The target is a bacterial S-adenosylmethionine tRNA ribosyltransferase, possibly a single domain of it.

Target sequence: MGTLEDMVIAACVLEMARERGPGKTLCPSEVARRLDPEDWEPLMPRVRLAAAKLAAERKVRVTQQGVEVDPLLVSGPFRIGVVAAE

Starting nanobody, numbered sequentially along the chain: QVQLQESGGGLVQAGGSLRLSCAASGSLSSFLYFGWYRQAPGKQRELVAVIIGDEAQYADSVKGRFTISRDNAKNTVYLQMDSLRPEDTAVYYCNAISRSNPRDAYWGQGTQVTVSS

This is the structural model for those sequences.
Amino acid sequence: MGTLEDMVIAACVLEMARERGPGKTLCPSEVARRLDPEDWEPLMPRVRLAAAKLAAERKVRVTQQGVEVDPLLVSGPFRIGVVAAE
Amino acid sequence: QVQLQESGGGLVQAGGSLRLSCAASGSLSSFLYFGWYRQAPGKQRELVAVIIGDEAQYADSVKGRFTISRDNAKNTVYLQMDSLRPEDTAVYYCNAISRSNPRDAYWGQGTQVTVSS
């Protein structure tokens, strides 16, 4: 019914990363499923884009097989986690 | 059913501050997220702030000036508005999305904010 806003998706990525905590990760599909469990697959490109923007702002960390990557430059699945403290 | 009621609007000089409240008639735990929208005359309603858990996001036009927060014990969501500008003049609406059915949205009736120069 209503339009799912990009700001909501970004907030959800942040909250779920925080909930998962340091040293752990989540995949973009977990975010999409929370926001629209009945029809989550169409949200996947928007969730991936939100994660990429947040990573560029250094608010989340995006990895593939444990290695930090730029999600705009890689293909395939990636993981989202909190930014490690120094 | 859950009802949302906004309060705290009014007339304020540019540069001033207001704090809006959105009181829910039931527990905030039944909702996935909360937002504040605004609608100025002749414009479409726009989302200015959203909160899920403890994480918030803001429209660029209000970032750094507005702060959304929640108090679960009081079943209330707030919008602190600082450094107000005449272009912030609008009716502000509280919005909540059902956790069990995220396509269900609840809206308050709105509160007027008027910022004079």
């Amino acid at each position: 019914m209503g339009t799912l806003e990009d700001m909501v998706i970004a907030a959800c990525v942040l909250e779920m990363a925080r909930e998962r905590g340091p040293g752990k990760t989540l995949c973009p599909s977990e975010v999409a499923r929370r926001l629209d469990p009945e029809d989550w697959e169409p949200l996947m490109p928007r969730v991936r884009l939100a994660a990429a923007k947040l990573a560029a702002e250094r608010k989340v960390r995006v990895t593939q097989q444990g290695v930090e990557v730029d999600p705009l430059l890689v293909s395939g699945p990636f993981r989202i986690g909190v930014v490690a403290a120094e | 059913q859950v009802q949302l009621q906004e309060s705290g609007g009014g007339l304020v000089q540019a540069g001033g501050s207001l704090r809006l409240s959105c009181a829910a008639s039931g527990s905030l735990s039944s909702f996935l997220y909360f937002g504040w929208y605004r609608q100025a005359p002749g414009k479409q309603r726009e989302l200015v702030a959203v909160i899920i858990g403890d994480e918030a996001q803001y429209a660029d036009s209000v970032k750094g000036r507005f702060t959304i927060s929640r108090d679960n014990a009081k079943n209330t969501v707030y919008l602190q508005m600082d450094s107000l500008r005449p272009e912030d003049t609008a009716v502000y609406y509280c919005n909540a999305i059902s956790r069990s059915n995220p396509r269900d949205a609840y809206w308050g009736q709105g509160t007027q904010v008027t910022v004079s120069s």

All structures and binding effects described here are predicted by computation, and none has been measured.

## Mutant 1

How do G53L and R103T affect the nanobody's affinity for the target?

Result: Predicted affinity falls sharply against the baseline, which is the starting design. In the baseline, G53 in CDR2 grazes target E15, and R103 in CDR3 forms a salt bridge with target D36. Leucine adds bulk, threonine removes the charge, and the mutant has no reliable pose. Either mutation could be responsible.

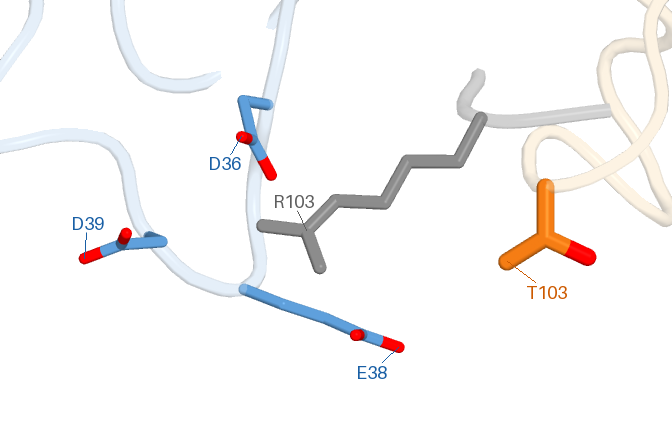
R103T laid onto the baseline pose near target D36, E38 and D39, with the old side chain gray, the new one orange and target residues blue. Dashes in these pictures mark polar contacts in a single prediction; the text counts only contacts that most of the models share.

## Mutant 2

How would you characterise the effect of V50L and D54Y on binding?

Result: Very unfavourable, with predicted binding suffering badly. In the baseline's CDR2, V50 rests against target M7 and V8, while D54 pairs with target R18 and makes a backbone hydrogen bond with target E15. Both replacements are larger, and tyrosine lacks the negative charge. No dependable pose emerges to show which matters.

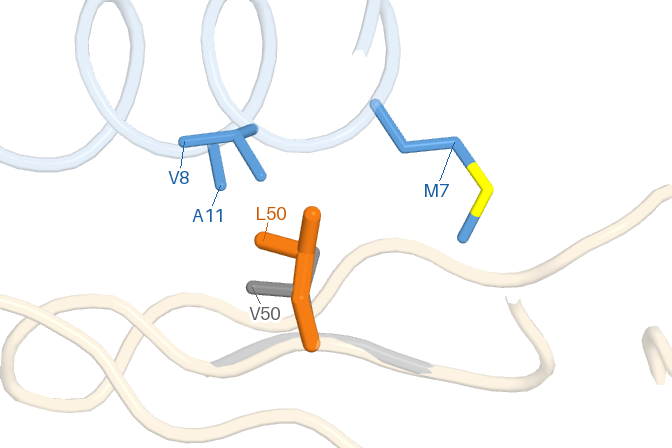
V50L overlaid on the baseline pose, beside target M7, V8 and A11.

## Mutant 3

Are Y33L and E55D a help, a hindrance or neither?

Result: A major hindrance to predicted binding. Y33 in CDR1 normally covers target V8, and E55 in CDR2 lies against target L14 and E15 while forming a salt bridge with R18. The smaller replacements may fall short of these partners, though the mutant's placement is too uncertain to tell.

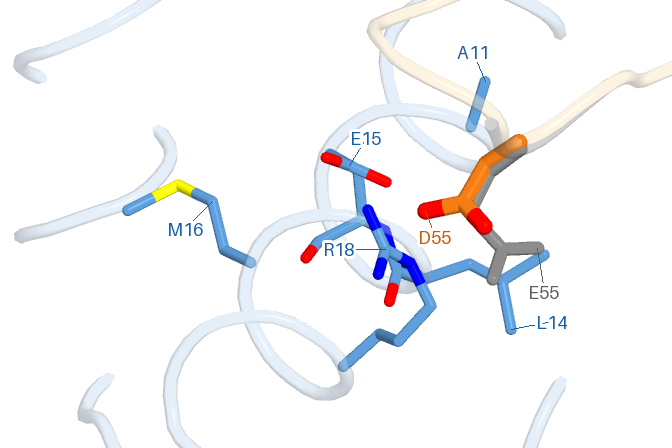
E55D overlaid on the baseline pose, near target L14, E15 and R18.

## Mutant 4

What outcome is expected from Y33V and D54W relative to the baseline?

Result: Binding is likely much impaired. Valine removes the ring that meets target V8, and tryptophan puts a bulky, neutral group where aspartate pairs with target R18. With no convincing pose, the two effects cannot be separated.

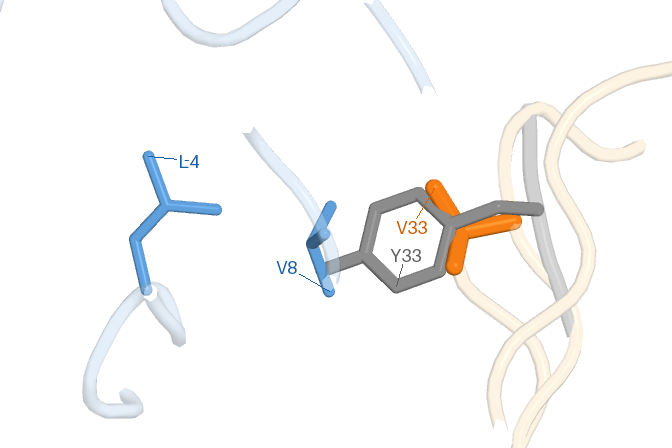
Y33V overlaid on the baseline pose, with target L4 and V8.

## Mutant 5

Would you keep or drop the mutant with Y33F and P102I?

Result: Drop it, as predicted binding weakens. F33 still meets target V8, and binder I52 now touches V8 too. In CDR3, P102 lies against target P37, whereas I102 shifts to L35 and D36. Losing proline's rigidity or tyrosine's hydroxyl might cost more than the new contacts return.

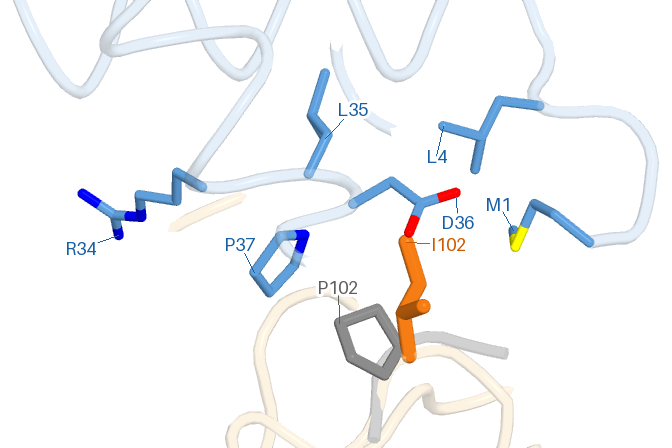
P102I beside target L35, D36 and P37.

## Mutant 6

What does R103L do to affinity?

Result: Predicted affinity drops steeply. Leucine cannot reproduce arginine's salt bridge with target D36, and the nanobody no longer finds a credible position. This lone mutation suggests that the acidic target loop holding D36, E38 and D39 needs a positive partner.

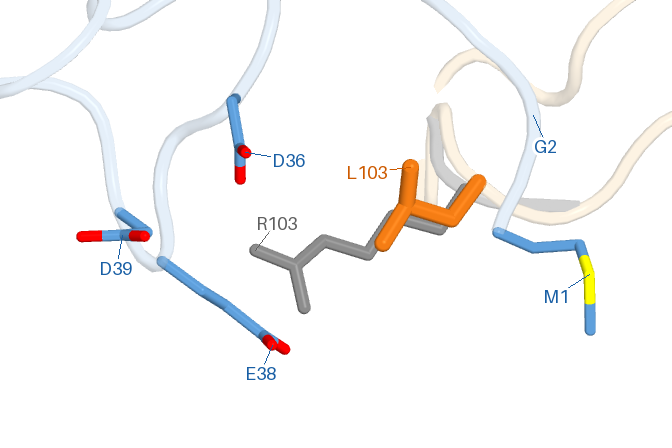
R103L overlaid on the baseline pose, near target D36, E38 and D39.

## Mutant 7

How would you describe the effect of Y33R and I52A on binding?

Result: Strongly unfavourable in the prediction. Arginine brings a charge to the spot where Y33 meets the nonpolar target V8. Alanine removes most of the CDR2 side chain that sits against target A11, C12 and E15. Either could spoil the packing on this helix, but there is no trustworthy pose to inspect.

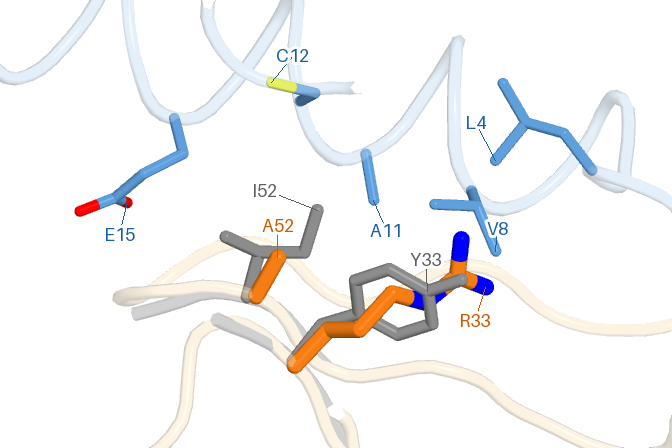
I52A and Y33R overlaid on the baseline pose, near target V8, A11, C12 and E15.

## Mutant 8

What is your verdict on G53R and Q57M: help, hindrance or neither?

Result: A serious hindrance to modelled binding. Q57 in CDR2 lies across target M7, A10 and A11, a nonpolar patch that might seem to suit methionine. However, the mutant also replaces the tiny G53 near target E15 with a long arginine. Its pose is unresolved, and Q57M cannot be judged separately.

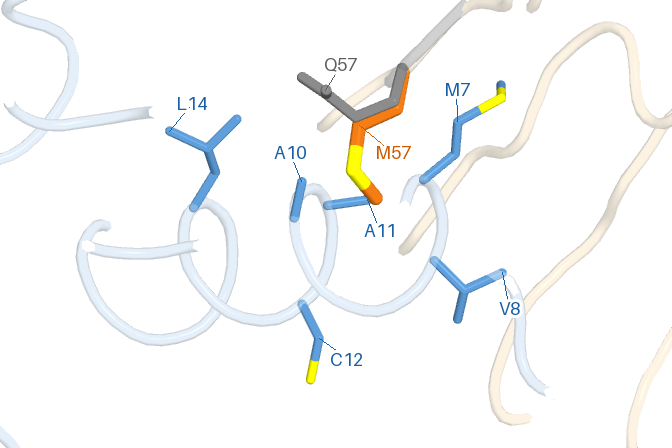
Q57M overlaid on the baseline pose, near target M7, A10 and A11.

## Mutant 9

How are D54Y and Y58I expected to compare with the baseline?

Result: Binding is likely impaired. Y54 keeps the backbone hydrogen bond with target E15 but loses the packing and salt bridge with R18. Binder E55 now leans on R18 without its own salt bridge. In CDR2, I58 only brushes target M7, as Y58 does, and binder A59 gains contact with M7. Lost charge pairing is a plausible cause, although Y58I may contribute.

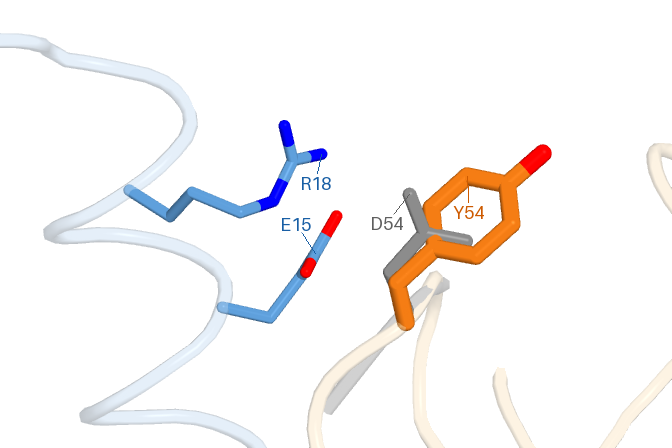
D54Y with target E15 and R18.

## Mutant 10

Would you keep V50L on its own, or drop it?

Result: Drop it, because predicted binding suffers greatly. Valine fits against target M7 and V8, while the leucine mutant has no reliable pose. Both are hydrophobic, so size or shape is the likely problem. This mutation could by itself account for mutant 2.

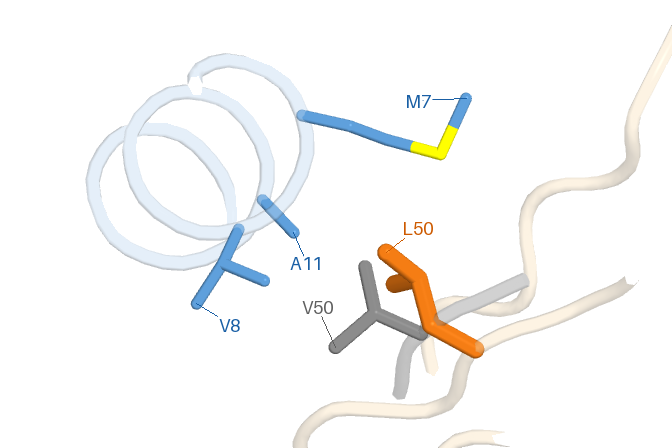
V50L beside target M7, V8 and A11.

## Mutant 11

What effect does G53N have on affinity?

Result: Computed affinity decreases severely, and the pose becomes uncertain. G53 hardly touches target E15, so its contacts do not explain the loss. Glycine may permit a backbone bend that CDR2 needs, or there may be no room for a side chain. Either would also fit the leucine and arginine mutants here.

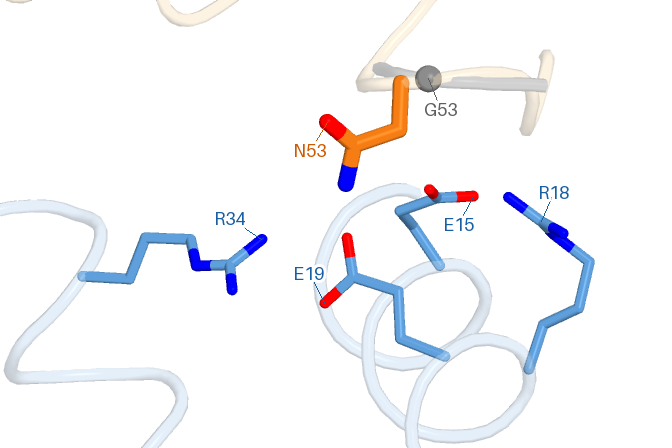
G53N overlaid on the baseline pose, near target E15 and R18.

## Mutant 12

How would you characterise binding with D54Q and R103M?

Result: The predicted effect is very unfavourable. Neutral side chains replace those that form salt bridges with target R18 and D36, and no convincing pose remains. Given mutant 6, losing R103 may be enough, so this says little about glutamine at 54.

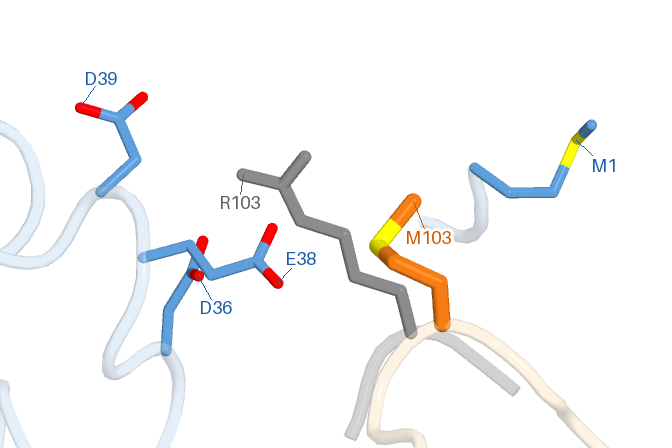
R103M overlaid on the baseline pose, near target D36, E38 and D39.

## Mutant 13

Do D54E and E55Q help, hinder or do neither?

Result: They help predicted binding, and this mutant becomes the baseline. E54 retains the backbone hydrogen bond with target E15, along with the packing and salt bridge with R18. Q55 still lies against target L14 and E15. It gives up its salt bridge with R18 but no longer holds a negative charge next to E15. Relief of that repulsion may explain the gain, though the longer side chain at 54 could also matter.

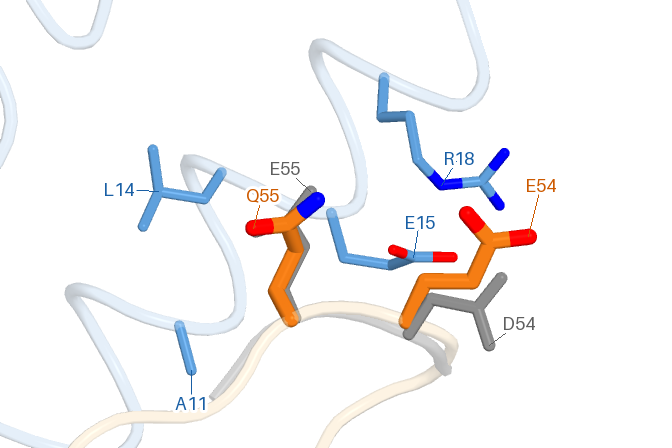
E55Q and D54E beside target L14, E15 and R18.

## Mutant 14

What is the expected outcome of I52V against the new baseline?

Result: Binding is likely improved, so V52 joins the baseline. Valine touches the same target residues as isoleucine, A11, C12 and E15, and the contacts therefore leave the gain unexplained. A slightly smaller branched side chain may sit more comfortably against the helix.

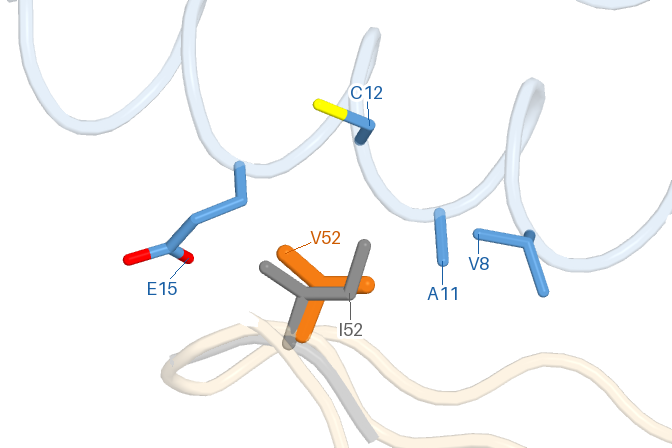
I52V near target A11, C12 and E15.

## Mutant 15

Would you keep or drop I97V and A105Q?

Result: Keep them, since predicted binding improves and the baseline takes on both. These CDR3 positions have little direct contact. Residue 97 makes no lasting contact before or after, and Q105 just reaches target G2 and T3, where alanine has no steady partner. An effect on the shape of CDR3 is possible, but neither mutation can take the credit alone.

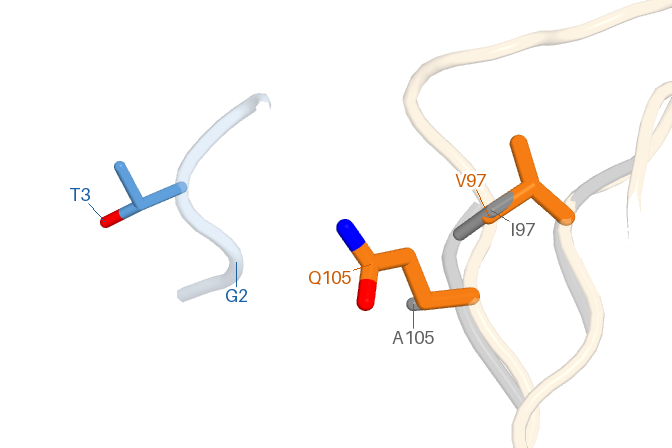
A105Q and I97V, with target G2 and T3.

## Mutant 16

How do V50Y and G53D change affinity?

Result: Predicted affinity falls far below the baseline, with no dependable pose. Tyrosine is much larger than the valine against target M7 and V8, and aspartate replaces glycine close to the negative target E15. Mutants 10 and 11 suggest that either position could cause the loss.

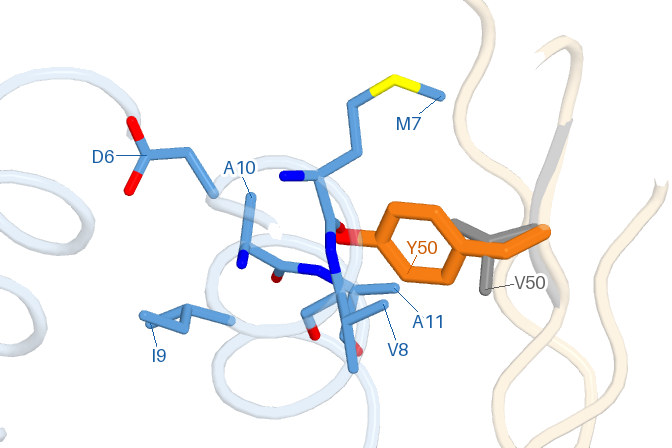
V50Y overlaid on the baseline pose, near target M7, V8 and A11.

## Mutant 17

How would you describe the effect of E54R on binding?

Result: Neutral, with predicted binding essentially unaltered, so the baseline keeps E54. Arginine preserves the backbone hydrogen bond with target E15 and the packing against R18, but turns the salt bridge into a meeting of like charges. That charge pair thus appears dispensable in this baseline, which also cautions against blaming mutant 9 on charge alone.

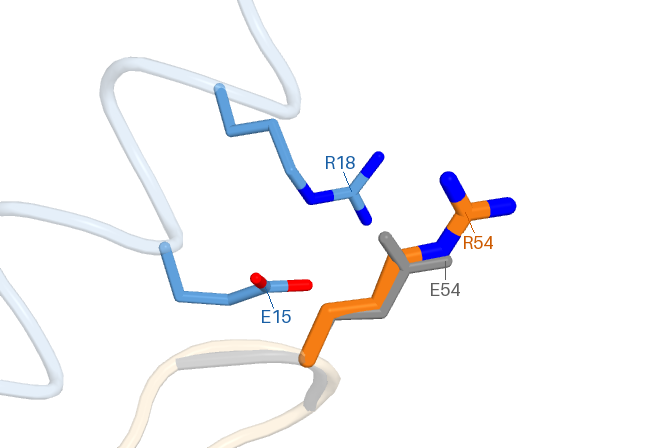
E54R with target E15 and R18.

## Mutant 18

Is R99D a help, a hindrance or neither?

Result: Neither, as predicted binding stays about level and the baseline keeps R99. This CDR3 arginine sits near the like-charged target R34, and aspartate forms a salt bridge there instead. The contacts do not explain why this brings no gain, though the cost of displacing water often offsets surface charge pairs.

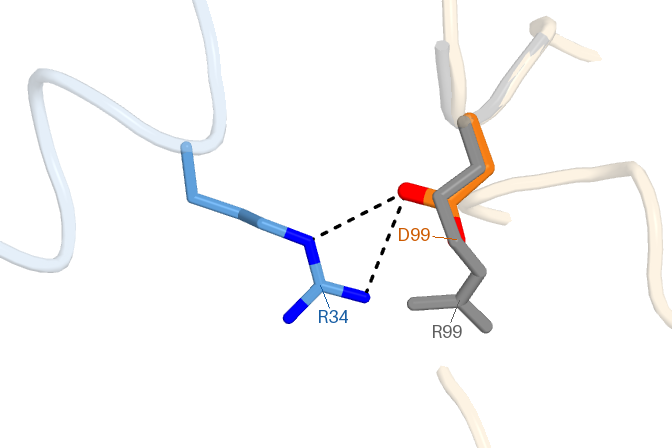
R99D with target R34.

## What the predictions favor

The best design is mutant 15, carrying I52V, D54E, E55Q, I97V and A105Q. It is predicted to bind much better than the starting nanobody, and its interface is modelled with confidence.

Final sequence: QVQLQESGGGLVQAGGSLRLSCAASGSLSSFLYFGWYRQAPGKQRELVAVIVGEQAQYADSVKGRFTISRDNAKNTVYLQMDSLRPEDTAVYYCNAVSRSNPRDQYWGQGTQVTVSS

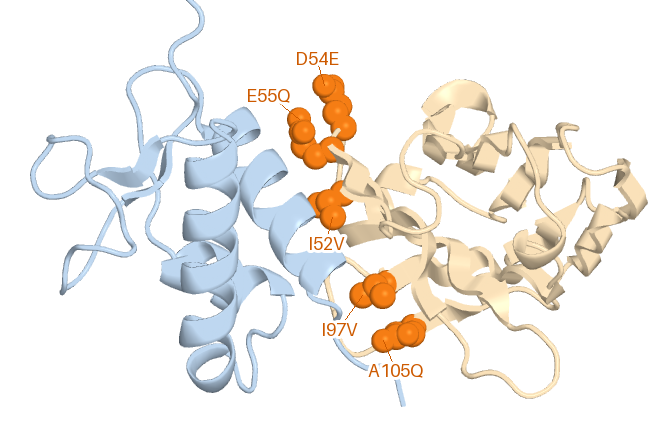
The whole final complex, with the target pale blue, the binder pale orange and side chains that differ from the start as orange spheres.

Much of the interface lies along the target helix from M7 to R18. The predictions favor compact hydrophobic side chains against it, with valine at binder positions 50 and 52, followed by glycine at 53. Binder Y33 covers target V8, framework L47 meets E5 and M7, and Q57 spans M7, A10 and A11. Every mutant altering 33 or 57 scores lower, but always with a second mutation, so their requirements are less certain.

Near target E15 and R18, the favored pairing is binder E54 with a neutral Q55. Arginine does about as well at 54, suggesting that packing on R18 and the backbone hydrogen bond matter more than charge.

At the other patch, binder L32 rests on target R34 and L35, and P102 on L35 and P37. Binder R103 forms salt bridges with target D36 and E38 in the final design, and the predictions favor keeping this arginine. V97 and Q105 are favored as a pair, despite their scant contact.

The predictions argue against enlarging position 50, replacing G53 or putting a neutral side chain at 103, and more tentatively against an acid at 55. They also show that a new salt bridge, such as the one from position 99 to target R34, need not improve a design.